Client: The target is a DUF6563 family protein from Alistipes, possibly just one domain of it.

Target sequence: MKKLIVLILCLTACRTADAQSVRFFATADDYLNGRFDTLPRSSLKIRQLFVSINKTGLSDNELRDKLKTNELHLLVFEDSLYANLSTTSIGKPSNRFRRVERFGDRIFFWTWPANHMLYVGIEGGIGGGFFGGFLASMMASGLAKPYCCYWNLQTGEFRLLDSGCLYDLLEKYPDLYENYLAEPKPNKRGTREDYFIEYLEREKPELLKSVPRKTGSGYNSRNHANDRTGAETKTKRTTTGSGQRMKTK

Starting binder, an 89-residue minibinder: SKFIEKIKKKLNDLKEEIKNNDSLTPQEALNKLIDIIMEFLKNDLSKFSEKEIKEVIKGSAEVLQAMVDKYDDKAYTEMVDILLDVVDS

Predicted starting complex, target first:
């Protein structure tokens, strides 16, 4: 009896320790089939949206060789999923992993086109080109809306959020699906993003905090109160088409 | 160098202004940051060590982080992560 209880506690403790470990998946297929390499947590630099593998902490030539392949690499750390951007037009280097969210066979994140100039500037080293890219990214960030991107885990394909993706996601919610089918311009970027946000609200509302708002330098300061009146006129986001809103005030 | 210390002070002062001055708009904060970086770039960057240049990048990232915290502008969150990776490289 006591030996069995001790064994159960040890197995439970081992599971807890494994949940804290870093799991590296060299390919999407490896991820889907649970094939991974374990990395020590000390091998990571943890940022707000990125996790980077410390190059000096990579002692294993096999791991370095896997990172060099032209594959979608994935990382799991503290139950969060991260994807390497090296197979996209967005960025390098191969040791930086962007936090993503999985729905079905797709993994999603938001990116700002303005920041792509900074990514390019980094490749040239720390000089005039880097700062030129940095300035250009800062100046453009208030003008360019972010866009939602995804990988398909089955094909490895990287795409902007599209109507094909939305038809697959929205089928789970027949009212959203029918409203989207009725949209006069279902391929309009704002429409696609609005419906994805509606999907998130149903599926995983805690992620709404992570959804980009209207960009910060476009922040309208006219009568945007740290509220002097106690009452505030809000512009609610409205899905076009049917005219029916699923959210109520 | 004295010039680098001047730029770092301007960046730190702007960071504190963002945190403490509720009348400063996001566009005004961005313009001030751009002005400081442009002042830095008027010099030939070959005059400065890699460490000195990284100190300016780090100060800029701190200003952007203050903007993220104050104005909730997620575009700069991504920039901050990238800049800090450069500093730490």
């Amino acid at each position: 009896m006591k030996k069995l209880i001790v064994l159960i506690l040890c197995l439970t403790a081992c599971r807890t320790a494994d949940a804290q470990s870093v799991r590296f998946f060299a390919t999407a297929d490896d991820y889907l089939n649970g094939r991974f390499d374990t990395l020590p947590r000390s091998s990571l630099k943890i940022r707000q949206l990125f996790v980077s593998i410390n190059k000096t902490g990579l002692s294993d030539n096999e791991l370095r060789d896997k990172l060099k392949t032209n594959e979608l690499h994935l990382l799991v750390f503290e139950d969060s999923l991260y994807a390497n951007l090296s197979t996209t037009s967005i960025g390098k280097p191969s040791n930086r992993f962007r936090r993503v969210e999985r729905f079905g066979d797709r993994i999603f994140f938001w990116t700002w086109p303005a920041n792509h100039m900074l990514y390019v500037g980094i490749e040239g080293g720390i000089g005039g080109g880097f700062f030129g890219g940095f300035l250009a990214s800062m100046m453009a960030s208030g003008l360019a809306k972010p866009y939602c991107c995804y990988w398909n885990l089955q094909t490895g394909e990287f795409r902007l959020l599209d109507s094909g993706c939305l038809y697959d996601l929205l089928e789970k919610y027949p009212d959203l699906y029918e409203n989207y089918l009725a949209e006069p311009k279902p391929n309009k970027r704002g429409t696609r993003e609005d419906y994805f946000i509606e999907y998130l609200e149903r599926e995983k509302p805690e992620l709404l905090k992570s959804v980009p708002r209207k960009t910060g330098s476009g922040y309208n300061s006219r009568n945007h109160a740290n509220d002097r009146t106690g009452a505030e006129t809000k512009t609610k986001r409205t899905t076009t088409g049917s005219g029916q809103r699923m959210k109520t005030k | 160098s004295k010039f680098i210390e001047k730029i770092k002070k301007k960046l730190n002062d702007l960071k504190e202004e963002i945190k403490n001055n509720d009348s400063l708009t996001p566009q005004e904060a961005l313009n001030k940051l751009i002005d400081i970086i442009m002042e830095f770039l008027k010099n030939d960057l070959s005059k400065f060590s890699e460490k000195e240049i990284k100190e300016v990048i780090k100060g800029s990232a701190e200003v952007l982080q203050a903007m993220v915290d104050k104005y909730d502008d997620k575009a700069y969150t991504e920039m901050v992560d990238i800049l800090l990776d450069v500093v730490d490289s």

How does the binder sit?

Consultant: Its second and third helices cover a greasy stretch of the target, from Ile126 to Met139. Its fourth helix adds hydrophobic contacts and sets acidic side chains against the target's Arg47, Arg96 and Arg98. Every structure and outcome here is computed, with no measurement behind it. Each round's replacements are made in the binder and judged against the parent, the best design so far.

Client: Round one is A75R. Ala75, in the fourth helix, touches the target's Trp112, and its backbone hydrogen-bonds to Asn115. Would this make the binder better?

Consultant: Probably not; it looks far worse, and no reliable pose emerges. Arginine may be too long for the space beside Trp112.

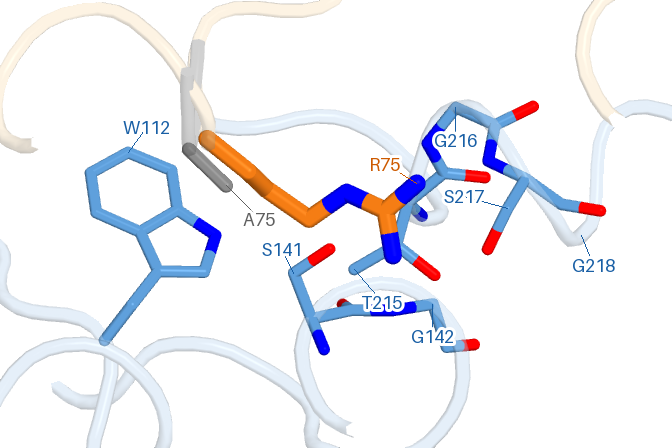
A75R overlaid on the parent's pose near the target's Trp112, Ser141 and Gly142, with the old side chain gray, the new one orange and target residues blue. The close-ups each come from a single predicted structure, whose polar contacts are dashed; a bond that most other predictions lack is treated as absent in the text.

Client: Next come S60M and T77D. Ser60, in the third helix, meets the target's Phe134, while Thr77 lies against its Gln48 and Leu49. Say whether they raise binding.

Consultant: They don't; predicted binding drops sharply, and the pose is uncertain. Methionine could crowd Phe134, or aspartate could be unwelcome beside Leu49.

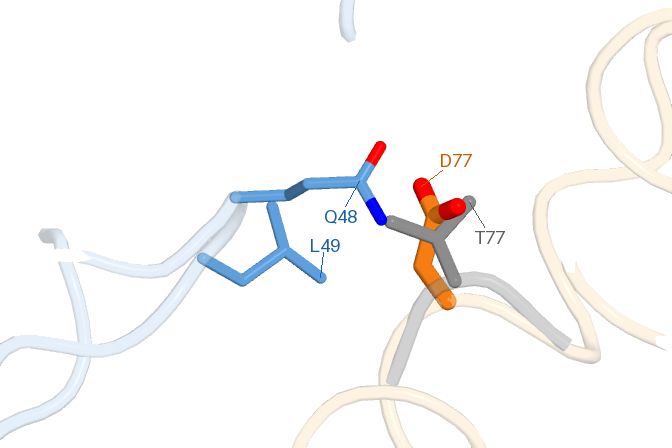
T77D overlaid on the parent's pose, with the target's Gln48 and Leu49.

Client: Take Q65S with L84E. Gln65 hydrogen-bonds to the target's Gln48, and Leu84's backbone to its Arg47. Do they make the binder stickier?

Consultant: No, much less sticky in the prediction, with no dependable pose. Serine may fall short of Gln48, though the glutamate could equally be responsible.

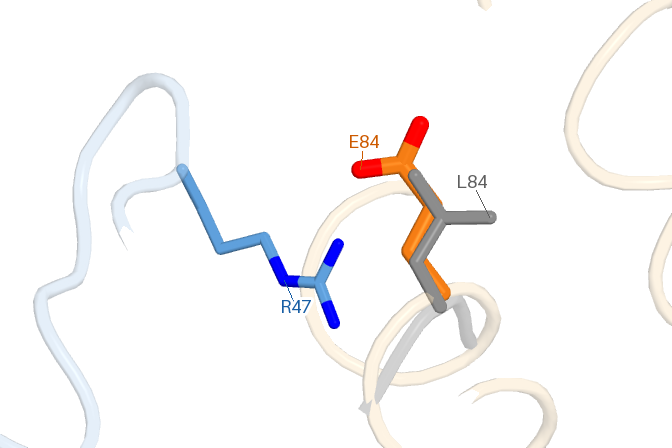
L84E overlaid on the parent's pose, with the target's Arg47.

Client: Leu83 nestles against the target's Leu118, Phe130 and Phe134. Briefly, what is the expected effect of L83F?

Consultant: It is expected to diminish binding greatly. The ring keeps those neighbors, but the pose shifts: binder Leu45 leaves the target's Phe131, and binder Ile57 leaves its Ile126. The rigid bulk probably levers the binder out of place.

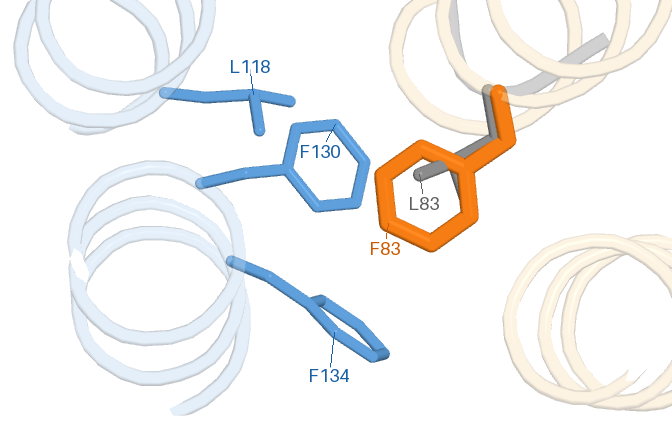
L83F with the target's Leu118, Phe130 and Phe134.

Client: Now A75L and D81F. Ala75 sits by the target's Trp112, and Asp81 hydrogen-bonds to the backbone of its Gln48, Leu49 and Phe50. Would they improve the binder?

Consultant: Probably not; it looks far worse and has no convincing pose. Phenylalanine cannot make those hydrogen bonds, and leucine may crowd position 75; either could suffice.

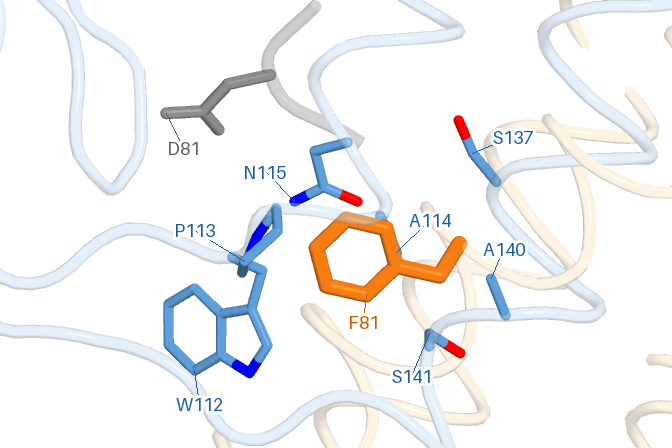
D81F overlaid on the parent's pose, with target residues including Trp112, Asn115 and Ser137.

Client: Met79 reaches among the target's Asn115, Leu118, Ser137 and Met138. Say whether M79K raises binding.

Consultant: It doesn't; it is predicted to lower it steeply, leaving the pose unresolved. Lysine likely buries a charge where an oily side chain belongs.

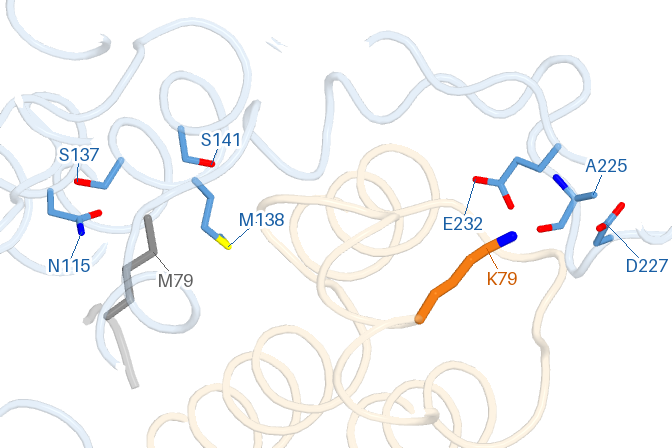
M79K overlaid on the parent's pose, near the target's Asn115, Ser137 and Met138.

Client: Consider I34V and D88G. Ile34, in the second helix, touches the target's Leu135 and Met139, while Asp88 touches its Lys45 and forms a salt bridge with Arg47. Is the binder stickier?

Consultant: No, far less sticky as modelled, without a trustworthy pose. Valine offers less greasy surface, and glycine removes a charge and may fray the helix. Their effects can't be separated.

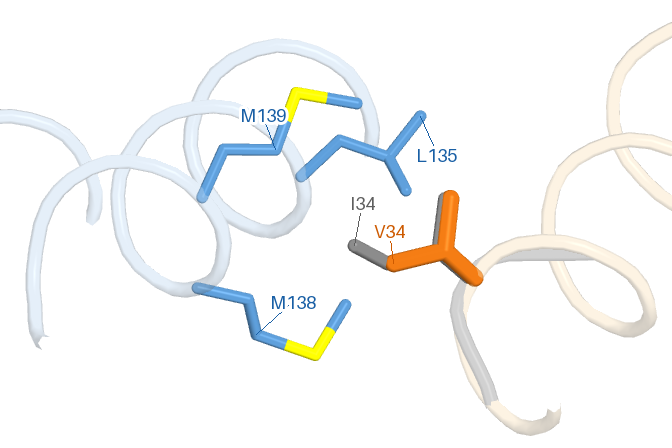
I34V overlaid on the parent's pose, with the target's Leu135, Met138 and Met139.

Client: Ile37 and Met38 both rest on the target's Leu135. What should I expect from I37W with M38D?

Consultant: Essentially no effect on predicted binding, so the parent stays. Trp37 spreads over the target's Phe131, Phe134 and Met138, while Asp38 only grazes Leu135. Binder Phe40 and Ile57 lose the target's Phe131, and binder Leu45 loses its Gly127. Gains and losses may cancel.

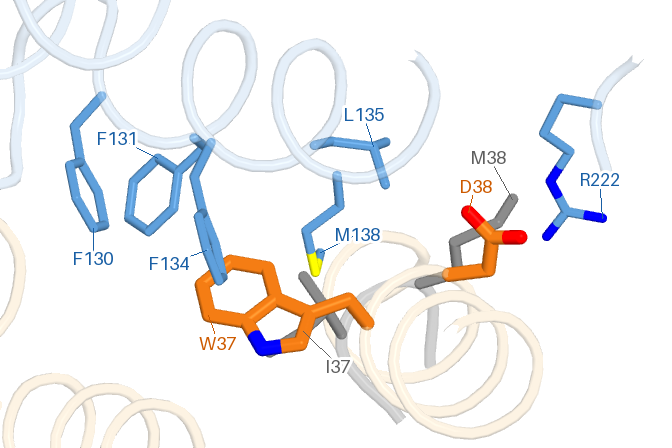
I37W and M38D near the target's Phe131, Phe134, Leu135 and Met138.

Client: Then E78D and D81K. Glu78 pairs with the target's Arg98 and hydrogen-bonds to its Asn115; Asp81 holds the target backbone beside Arg47. Would these make a better binder?

Consultant: Probably not; it looks much worse, and no pose is reliable. The shorter acid may miss Arg98, while lysine cannot accept backbone hydrogen bonds and brings positive charge near Arg47.

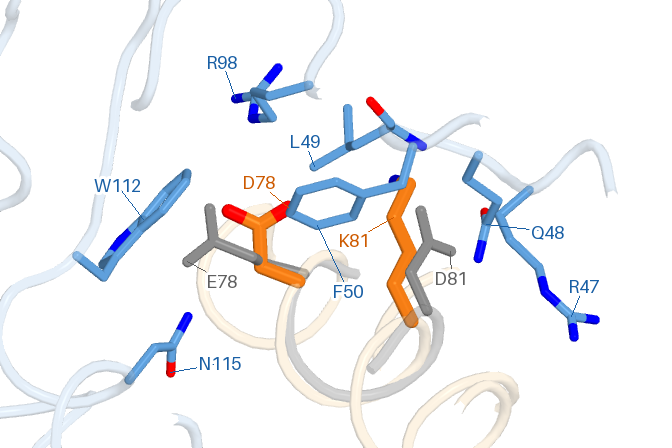
E78D and D81K overlaid on the parent's pose, near the target's Arg47, Phe50, Arg98 and Asn115.

Client: Back to Leu83, against the target's Leu118, Phe130 and Phe134. Say whether L83M raises binding.

Consultant: It doesn't; predicted binding is about flat, and leucine stays. Methionine keeps only Phe134. Its flexibility may let it fit where phenylalanine disturbs the pose.

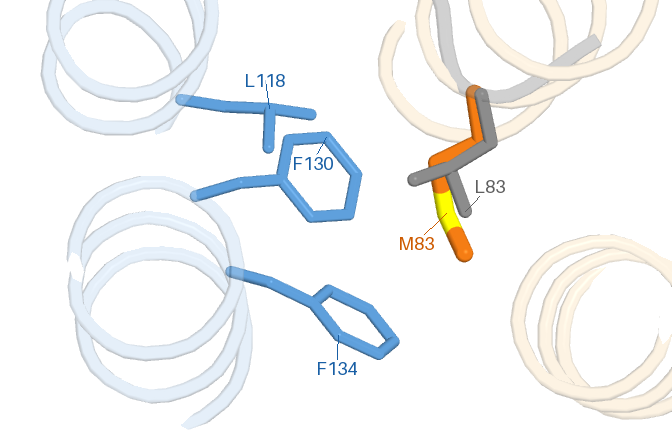
L83M with the target's Leu118, Phe130 and Phe134.

Client: Lys74 touches the target's Trp112 and Ser210, and Ala75 also meets Trp112. Do K74L and A75K make the binder stickier?

Consultant: No, much less sticky by prediction, with no settled pose. Crowding at position 75 would fit the earlier rounds, but Leu74 could contribute.

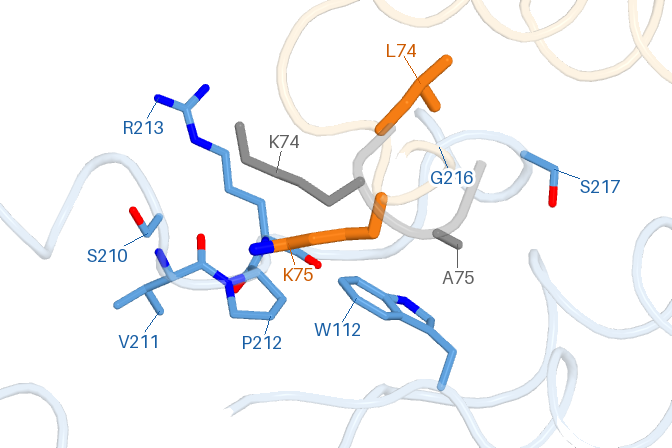
K74L and A75K overlaid on the parent's pose, near the target's Trp112, Ser210 and Pro212.

Client: Again Met79, among the target's Asn115, Leu118, Ser137 and Met138. What is the expected effect of M79L?

Consultant: It is expected to enhance binding greatly, and this becomes the parent. Leu79 trades the target's Leu118 for Phe134 and keeps the rest. Binder Tyr76 gains the target's Met138, and binder Glu78 hydrogen-bonds to its Thr111, though some contacts go, including binder Asp72's salt bridge to the target's Arg213. A compact, branched, uncharged side chain probably seats the helix better.

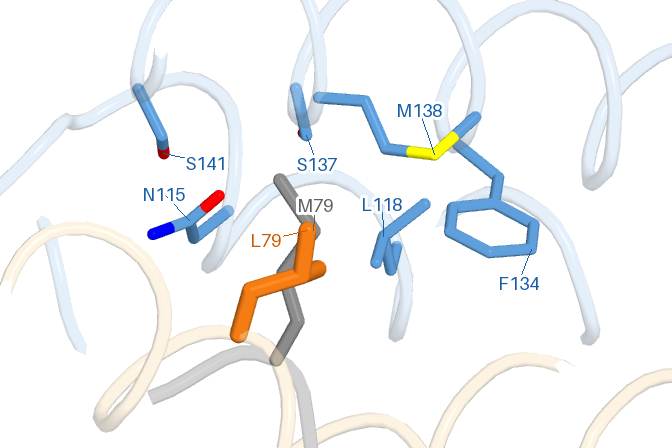
M79L with the target's Asn115, Leu118, Phe134, Ser137 and Met138.

Client: In this parent, Ala75 still touches the target's Trp112. Would A75R make it better?

Consultant: Probably not; it looks far worse. Arg75 keeps Trp112 and hydrogen-bonds to the backbone of the target's Gly142, but the pose shifts. Binder Glu78 loses its packing against the target's Phe50 and Thr111, and binder Lys74 leaves its Ser210. Making room for arginine apparently costs more than the new bond returns.

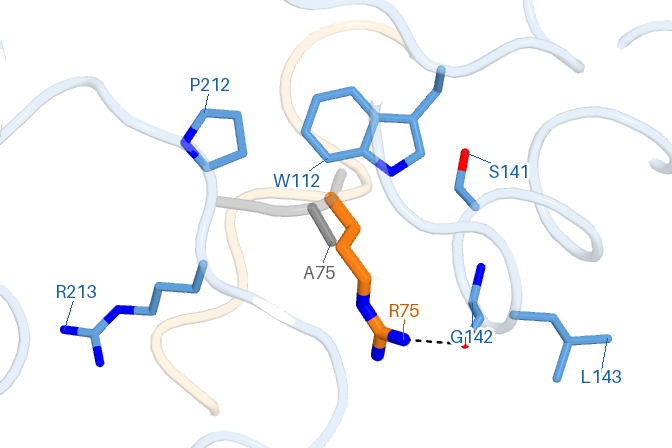
A75R near the target's Trp112, Ser141 and Gly142.

Client: Ile53, in the third helix, touches the target's Ile126 and Phe131; Val86 touches its Ile122, Ile126 and Phe130. Say whether I53W with V86W raises binding.

Consultant: It doesn't; computed binding falls a long way. Trp53 adds the target's Gly127, but Trp86 loses Phe130, and binder Lys54 and Ile57 both come off the target's Ile126. Despite small gains elsewhere, one or both rings probably overfill this patch.

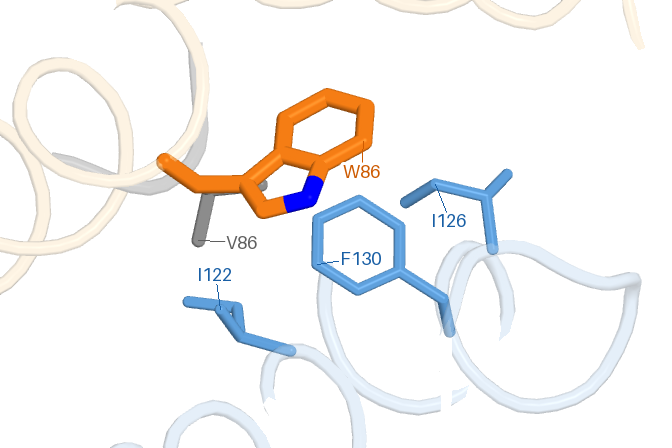
V86W with the target's Ile122, Ile126 and Phe130.

Client: Leu41, in the second helix, meets the target's Phe131, and Asp88 now forms salt bridges with its Lys45 and Arg47. Do L41I and D88T make the binder stickier?

Consultant: No, far less sticky in the model, and the pose becomes doubtful. Threonine gives up the charge pairing, and isoleucine's branching may fit poorly; neither is tested alone.

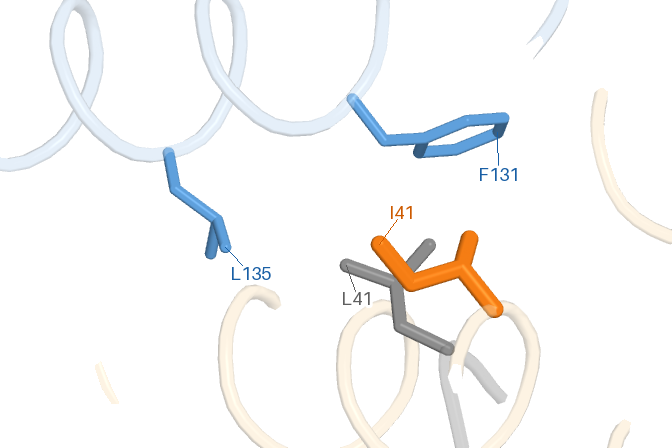
L41I overlaid on the parent's pose, with the target's Phe131 and Leu135.

Client: Leu41 still meets the target's Phe131, and Lys74 now lies against its Ser210 and Pro212. What is the expected effect of L41A with K74P?

Consultant: They are expected to enhance binding, and both carry into the new parent. Each keeps those partners. Binder Ile37 gains the target's Phe134 and Met138, while binder Tyr76 loses Met138. Alanine may let the second helix settle closer, and proline may steady the start of the fourth, but the credit can't be divided.

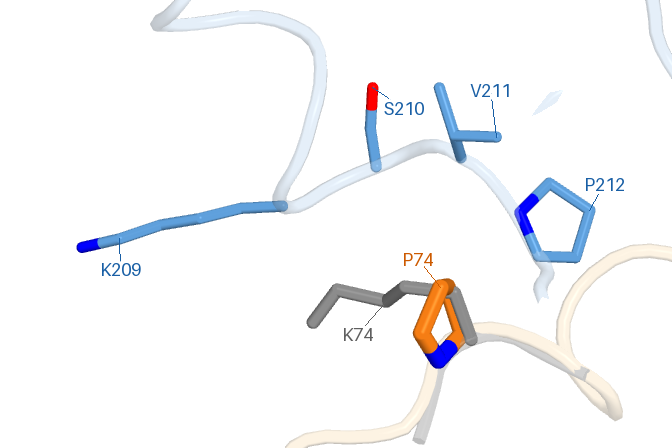
K74P with the target's Lys209, Ser210, Val211 and Pro212.

Client: Tyr76 rests against the target's Ser141 and Gly142, and Asp88 pairs with its Lys45 and Arg47. Would Y76H with D88I make the binder better?

Consultant: Probably not; it looks far worse. His76 only brushes the target's Met138 and Ser141, and Ile88 scarcely reaches Lys45 and Arg47. Binder Pro74, Ile82 and Leu84 lose the target's Ser210, Phe50 and Arg47, respectively. The smaller ring, the missing charge or both may loosen the fourth helix.

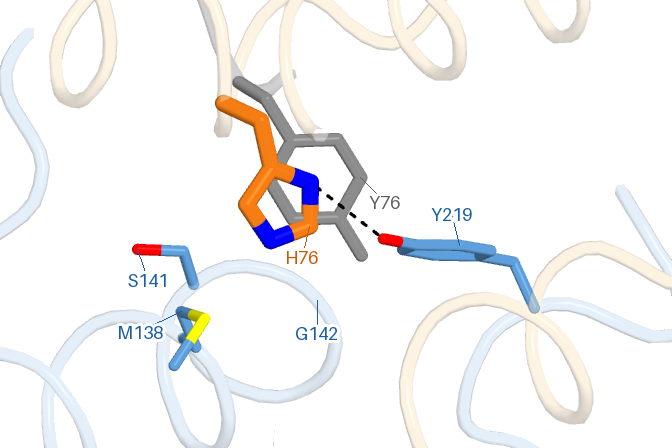
Y76H near the target's Met138, Ser141 and Gly142.

Client: Which design is best overall?

Consultant: The one carrying L41A, K74P and M79L. It is predicted to bind far better than the start, with a confidently modelled interface.

Final sequence: SKFIEKIKKKLNDLKEEIKNNDSLTPQEALNKLIDIIMEFAKNDLSKFSEKEIKEVIKGSAEVLQAMVDKYDDPAYTELVDILLDVVDS

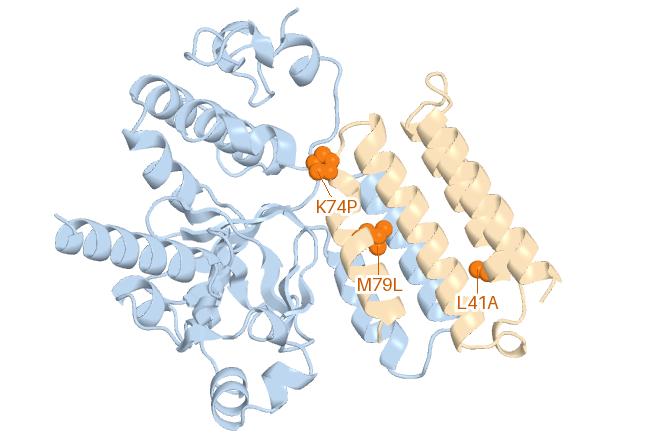
The final complex, with the target pale blue, the binder pale orange and side chains that differ from the start as orange spheres.

Client: So what does this target want from a binder?

Consultant: The predictions favor well-fitted hydrophobic side chains over the target's Ile126, Phe130, Phe131, Phe134 and Met138, supplied by binder Ile37, Ile53, Ile57, Leu79, Leu83 and Val86. Leucine at 79 is the clearest single gain. They also favor keeping Ala75 small beside the target's Trp112, and adopting Ala41 and Pro74 as a pair.

On the polar side, they favor binder Glu78 against the target's Arg98, Asp81 against the backbone of its Gln48 to Phe50, and Asp85 and Asp88 by its Arg47. That support is less direct, since 78, 81 and 88 change only alongside other replacements and 85 is untested. They argue against arginine at 75, lysine at 79, phenylalanine at 83, tryptophans at both 53 and 86, and probably any loss of those acids.